# Designing a minibinder for a HEAT repeat domain-containing protein

Target sequence: MNKTDSMAFLRAQQPLPDDDQLSQDLIDAYDVARRLFVADPDRAALSLFLRSFGTGDGWGVYPLVEDVFHACDRSDTVAAIREALEDPTLPDGSRYWVTQLAAAFPDSTLREGLARSLRSAHPDVREAAEMALEMLDRHATR

Starting minibinder: MVRRGFFLAIVEREGKPPVVKVYEYYRRRDGTVRPPASMRIPLEYFEDPEEALRYMRRFLRRLARRRR

A model of the two together, with the target as the first chain:
């Protein structure tokens, strides 16, 4: 699958089905797209990845998506994370993973989005937001 | 059959600041097991390595709960 096909695939999976409806073929194709963008970074894919997460862990693939963001410029990554966190249409499953990702890229511009995650009805999202804010505070005092 | 496993590591990197990382193992369909990388944070954000490991252990515990 080339970059054009991988982008089209991601656009079709906003978000992926929840883990109990997620076929092996579908998550394998998602992992192929992930590996492609790790090797050939493209900031246009960042927004798509951030909105792709279903409510589970993608059979262990969703945690690996962080590598896509490490492969891009930090400023592009921070901007994409901020936009997703502040997006009122962000899928519920995506809010957890985007909030967790924010801990790896502390930046003061993420405070508003993380405050939204602190108000989530889901305890795991709230804990992820607390931990991301802790990293942001440590980063600010350096 | 091991689908997943976790460990914490402090990783020295050539030409880059060291990080603390959570590694997650998972089994692929072809029977191979590969250690993926998850959450990594520069070690310099922490006062010492023990603090870094305590922080990352919180992440690991949450990840394990979500895998039940």
């Amino acid at each position: 699958m080339n970059k054009t096909d991988s982008m089209a695939f991601l656009r079709a999976q906003q978000p992926l089905p929840d883990d109990d409806q997620l076929s092996q073929d579908l998550i394998d194709a998602y992992d192929v797209a992930r590996r492609l963008f790790v090797a050939d970074p493209d900031r246009a894919a960042l927004s798509l990845f951030l909105r792709s997460f279903g409510t589970g862990d993608g059979w262990g693939v969703y945690p690996l998506v962080e590598d896509v963001f490490h492969a891009c410029d930090r400023s592009d990554t921070v901007a994409a994370i901020r936009e997703a966190l502040e997006d009122p249409t962000l899928p519920d499953g995506s809010r957890y993973w985007v909030t967790q990702l924010a801990a790896a890229f502390p930046d003061s511009t993420l405070r508003e989005g993380l405050a939204r995650s602190l108000r989530s009805a889901h305890p795991d999202v709230r804990e992820a937001a607390e931990m991301a804010l802790e990293m942001l505070d440590r980063h600010a005092t350096r | 059959m091991v689908r997943r496993g976790f460990f914490l590591a402090i990783v020295e990197r050539e030409g880059k600041p060291p990080v603390v990382k959570v590694y997650e193992y998972y089994r692929r369909r072809d029977g191979t097991v590969r250690p993926p990388a998850s959450m990594r944070i520069p070690l310099e954000y922490f006062e010492d390595p023990e603090e870094a490991l305590r922080y990352m252990r919180r992440f690991l515990r949450r990840l394990a709960r979500r895998r039940r």

All structures and effects described here come from computation, and none was measured in an experiment.

## The binder's helix and its neighbors

What does R29K/R62A/L63Y/R67M do? Binder R62 hydrogen-bonds to target Y96 and Q100 and forms a salt bridge with E127, while R67 pairs with target D57. R29 and L63 graze target Q24 and W97, respectively.

Result: The design ranks lower than the parent sequence, with no reliable pose. Losing two salt bridges is a plausible cause.

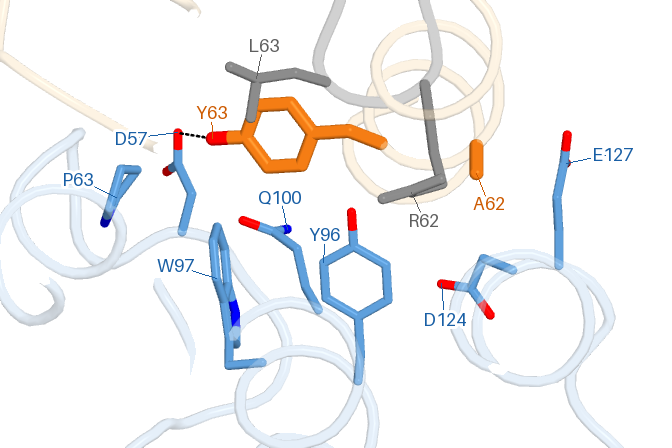
R62A and L63Y near target Y96, W97 and E127, with old side chains gray, new ones orange and target residues blue. Dashes in these pictures mark polar contacts in a single prediction; the text counts only contacts that most of the models share.

How does I41W/F46I/Y55I/R67D fare? Binder I41, F46 and Y55 all rest on target M135, and R67 pairs with target D57.

Result: It underperforms in silico and cannot be placed confidently. Aspartate may repel target D57, and the reshaped side chains may fit M135 poorly.

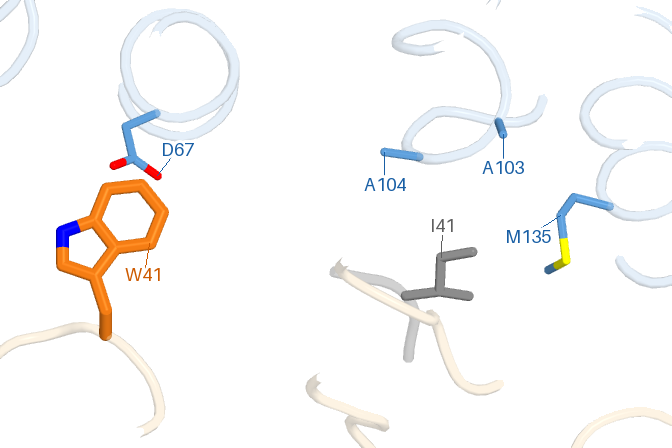
I41W, overlaid on the parent pose, near target A103, A104 and M135.

What about A37H/Y55L/R58Y/F59H? Binder A37 brushes target P63 and L64. Y55 and R58 lie against target M131, R58 also pairs with E134, and F59 touches Q100.

Result: Binding is predicted to be impaired, and the pose is uncertain. The loss of the ring at 55 or the charge at 58 could contribute.

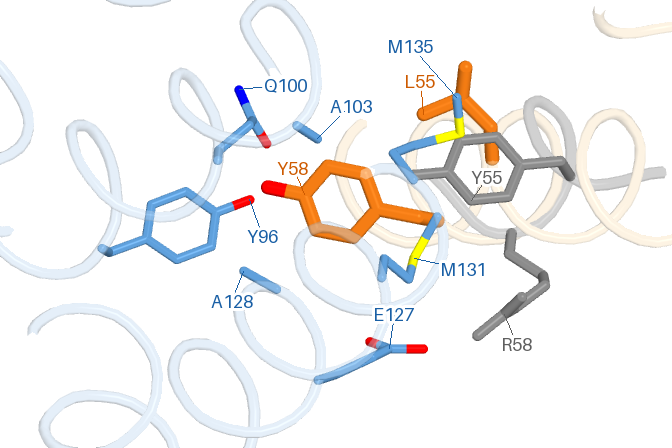
Y55L and R58Y, overlaid on the parent pose, near target M131 and M135.

What happens with R67A alone? The binder's arginine lies against target D57 and forms a salt bridge with it.

Result: This design is inferior by the score and has no dependable pose. One change suffices, suggesting that the arginine helps anchor the helix. Its loss may also have hurt the R67M and R67D designs.

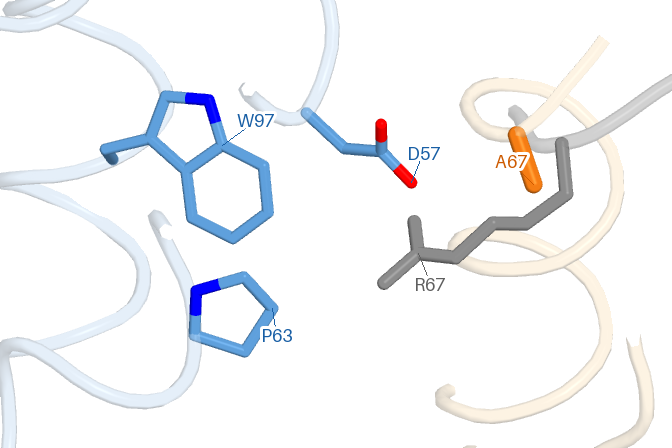
R67A near target D57, P63 and W97.

Where does R40K/E44L/R62Y/R66M land? Binder R40 hydrogen-bonds to target E66 and H70. Binder E44, R62 and R66 form salt bridges with target R142, E127 and D124, respectively.

Result: It ranks below the parent sequence, without a trustworthy pose. Three charge pairs disappear together, which probably matters.

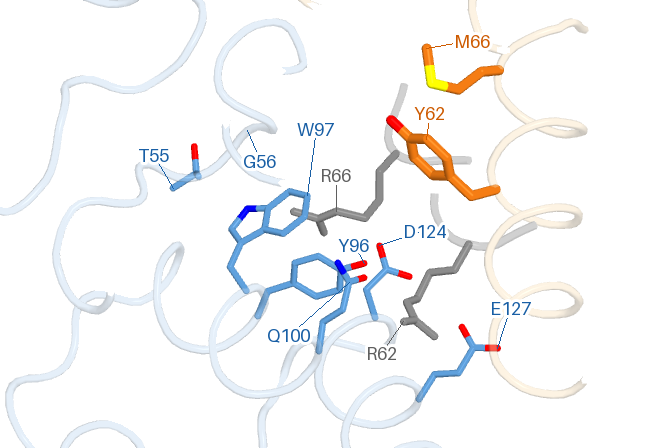
R62Y and R66M, overlaid on the parent pose, near target Y96, D124 and E127.

## The third strand and nearby contacts

What follows from R3Q/P36L/E51H/F59Q? Binder R3 has no steady partner, P36 touches target L64, E51 pairs with target R138, and F59 meets target Q100.

Result: The design underperforms in silico, and its placement is unclear. Losing the acid at 51 or the aromatic ring at 59 may be responsible.

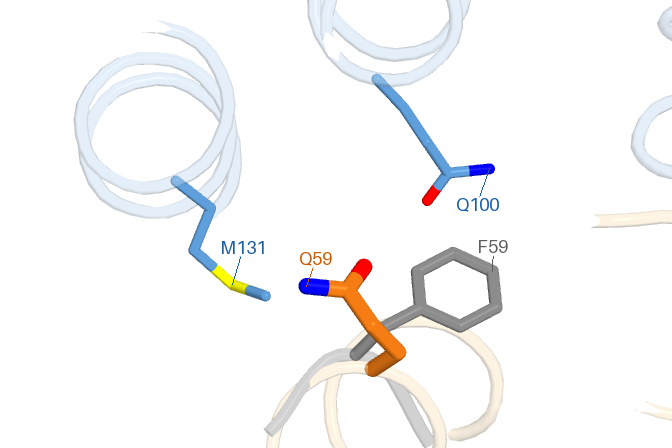
F59Q, overlaid on the parent pose, near target Q100 and M131.

How does Y26L/R40L/E44W compare? Binder Y26 makes no lasting contact, R40 engages target E66 and H70, and E44 pairs with target R142.

Result: The score finds it inferior, and no convincing pose emerges. Hydrophobic side chains seem poorly matched to these polar partners.

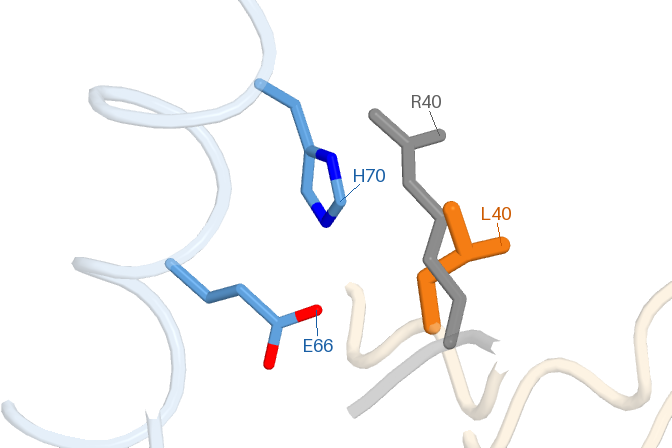
R40L, overlaid on the parent pose, near target E66 and H70.

What is the effect of R34H/P36A/F46L/F59M? Binder R34 sits near the like-charged target R35. P36 touches target L64, F46 covers M135 and R138, and F59 meets Q100.

Result: It ranks lower, with an unresolved pose. Any relief from repulsion may be outweighed by losing two aromatic rings.

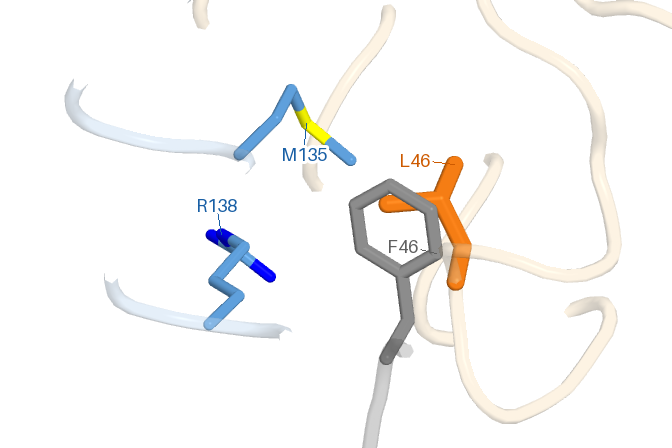
F46L near target M135 and R138.

## Around target M131 and L64

What comes of E24Q/Y55F/F59Y? Binder E24 sits near another acid, target D57. Y55 rests on target M131 and M135 and hydrogen-bonds to the M131 backbone, while F59 touches Q100.

Result: The design outperforms by a wide margin in silico and becomes the parent sequence. Binder Q24 grazes target G60 and P63, F55 adds contact with E134, and Y59 reaches M131. Binder Y45 also gains hydrogen bonds to target H139 and R142. Less repulsion and fuller packing could both help, though no change is isolated.

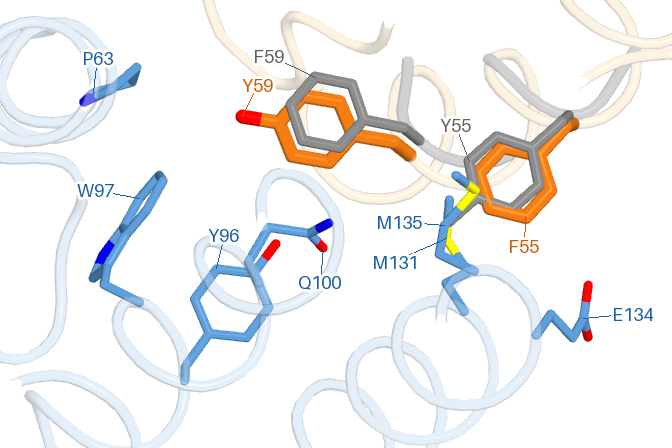
Y55F and F59Y near target Q100, M131, E134 and M135.

And P36T by itself? In the current parent sequence, this proline in the binder's third strand only skims target L64.

Result: The change is predicted to improve binding and is carried forward. T36 now sits against target L64. Its branched side chain may fit more closely, and threonine generally suits strands better than proline does.

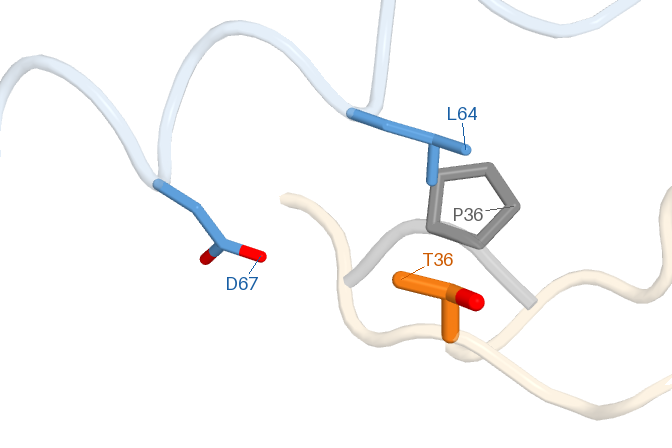
P36T near target L64 and D67, with the old binder overlaid on the new pose.

## The loop between strand and helix

What does Y45F/F55H/L63P/R65K bring? Binder Y45 nestles among target P106, M135, R138, H139 and R142, hydrogen-bonding to the last three. F55 covers target M131, E134 and M135, L63 touches W97, and R65 pairs with D124 and E127.

Result: It ranks far lower, and no credible pose is found. Phenylalanine lacks tyrosine's hydrogen-bonding hydroxyl, histidine makes a hydrophobic contact more polar, and proline may break the helix.

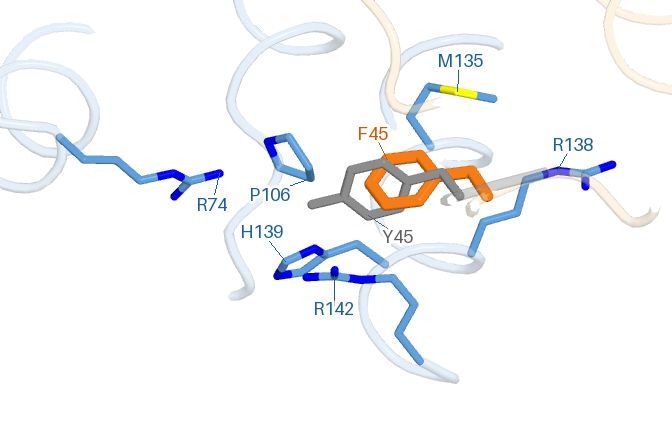
Y45F near target P106, R138, H139 and R142.

How about Y26M/E44N/F46M/R58Y? Binder Y26 grazes target V61, and F46 covers M135 and R138. Binder E44 and R58 pair with target R142 and E134, respectively.

Result: The design is markedly inferior by the score, with its pose in doubt. Removing two salt bridges and the ring over target M135 is a likely explanation.

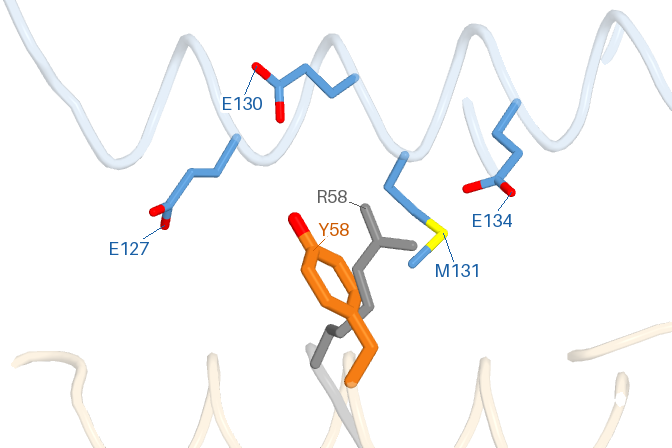
R58Y near target E130, M131 and E134.

## The strands and the end of the helix

Where does A9E/M39F/E47D/R66Q rank? Binder A9 and E47 have no steady contacts. M39 touches target Q100 and A103 and makes a backbone hydrogen bond to E66. Binder R66 engages target T55 and Y96 and pairs with D124.

Result: It ranks higher and is the new parent sequence. The pose shifts, leaving F39 against target Q100 and binder Q66 against target P123 and E127, while E9 and D47 still lack steady partners. Binder R40 gains salt bridges to target E66 and D67, and Y26 reaches P63. These gains may outweigh the lost contacts, but no single change can be credited.

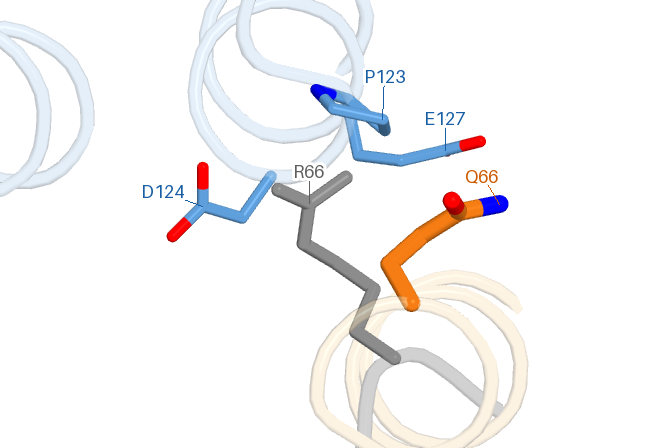
R66Q near target P123, D124 and E127, with the old binder overlaid on the new pose.

What happens with Y26A/R28M/T36S/R40P? Binder Y26 lies on target D57, G60 and P63, and R28 hydrogen-bonds to the backbone of W59 and G60. T36 touches target L64, and R40 engages E66, D67 and H70.

Result: The design underperforms heavily in silico and lacks a reliable pose. Proline can supply neither salt bridges nor a backbone NH, and the other changes probably weaken neighboring contacts.

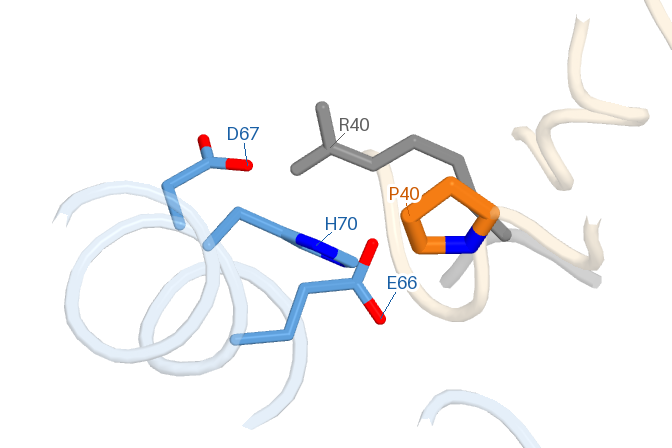
R40P near target E66, D67 and H70.

## The helix opposite target E127

How does F6Y/Y23F/R62S do? Binder F6 and Y23 make no steady target contact, while R62 now pairs with target E127 and E130.

Result: It is predicted to impair binding substantially. Y6 and F23 still have no stable partner, and S62 hydrogen-bonds to target Y96 and Q100 in a shifted pose. These bonds apparently cannot replace the salt bridges.

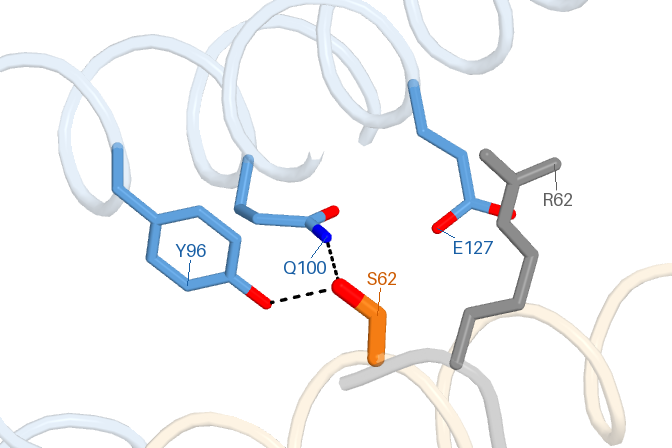
R62S near target Y96, Q100 and E127, with the old binder overlaid on the new pose.

What does R62S do on its own? It replaces the same binder arginine, paired with target E127 and E130.

Result: This design also ranks far below the parent sequence. Serine again bonds to target Y96 and Q100, the pose shifts, and binder Y26 leaves target D57 and P63. R62S is therefore enough to account for the previous drop, probably by removing a charged anchor.

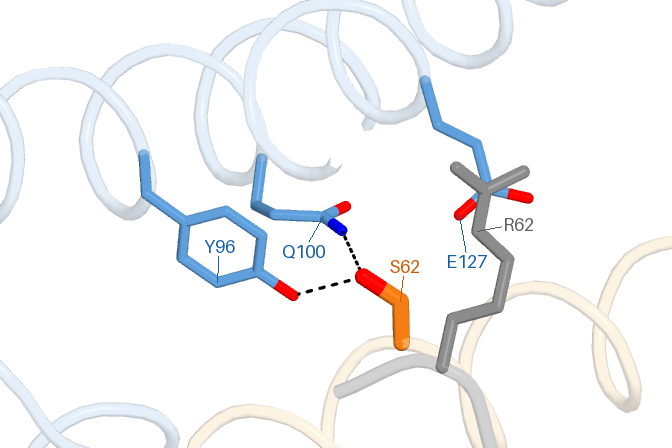
The lone R62S change near target Y96, Q100 and E127, with the old binder overlaid on the new pose.

What is the effect of I41M/Y59F/R62K? Binder I41 touches target A103 and M135. Y59 hydrogen-bonds to target Q100 and lies against E127, A128 and M131, while R62 pairs with E127 and E130.

Result: By the score, it is inferior. M41 keeps only target M135, and F59 touches E130 and M131 without the Q100 bond. K62 rests on target Y96 and makes neither salt bridge, hinting that positive charge alone is insufficient here.

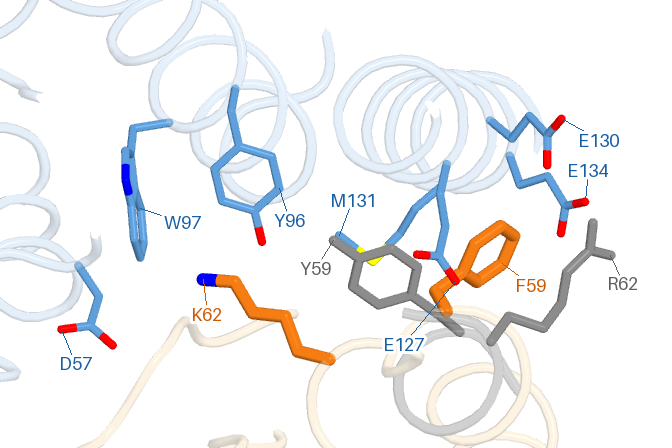
Y59F and R62K near target Y96, E127, E130 and M131.

## The whole interface

The best design carries A9E/E24Q/P36T/M39F/E47D/Y55F/F59Y/R66Q. It ranks far above the start and has a confidently predicted interface.

Final sequence: MVRRGFFLEIVEREGKPPVVKVYQYYRRRDGTVRPTASFRIPLEYFDDPEEALRFMRRYLRRLARQRR

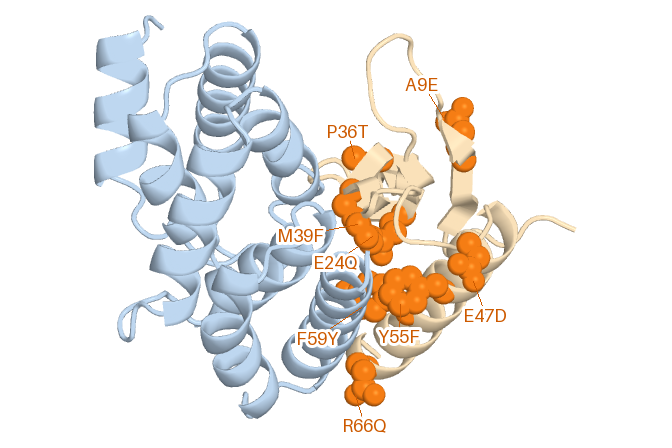
The final complex, with the target pale blue, the binder pale orange and changed side chains as orange spheres.

The predictions favor a hydrophobic center over target M131 and M135, supplied by binder I41, Y45, F46, F55 and Y59, with the Y59 hydroxyl placed to meet target Q100. Along the strands, they favor Y26 against target P63, R28 against the backbone of target W59 and G60, and T36 against target L64.

Around that center, they favor complementary charges. Binder R40 meets target E66 and D67, R62 meets E127 and E130, and R67, initially paired with D57, now meets D124. Binder E44 and E51 face target R142 and R138.

The firmest evidence, from single changes, supports threonine at 36 and arginine at 62 and 67. The combined changes more tentatively argue against stripping the central aromatic rings, putting proline in the helix or at 40, and placing an acid near target D57.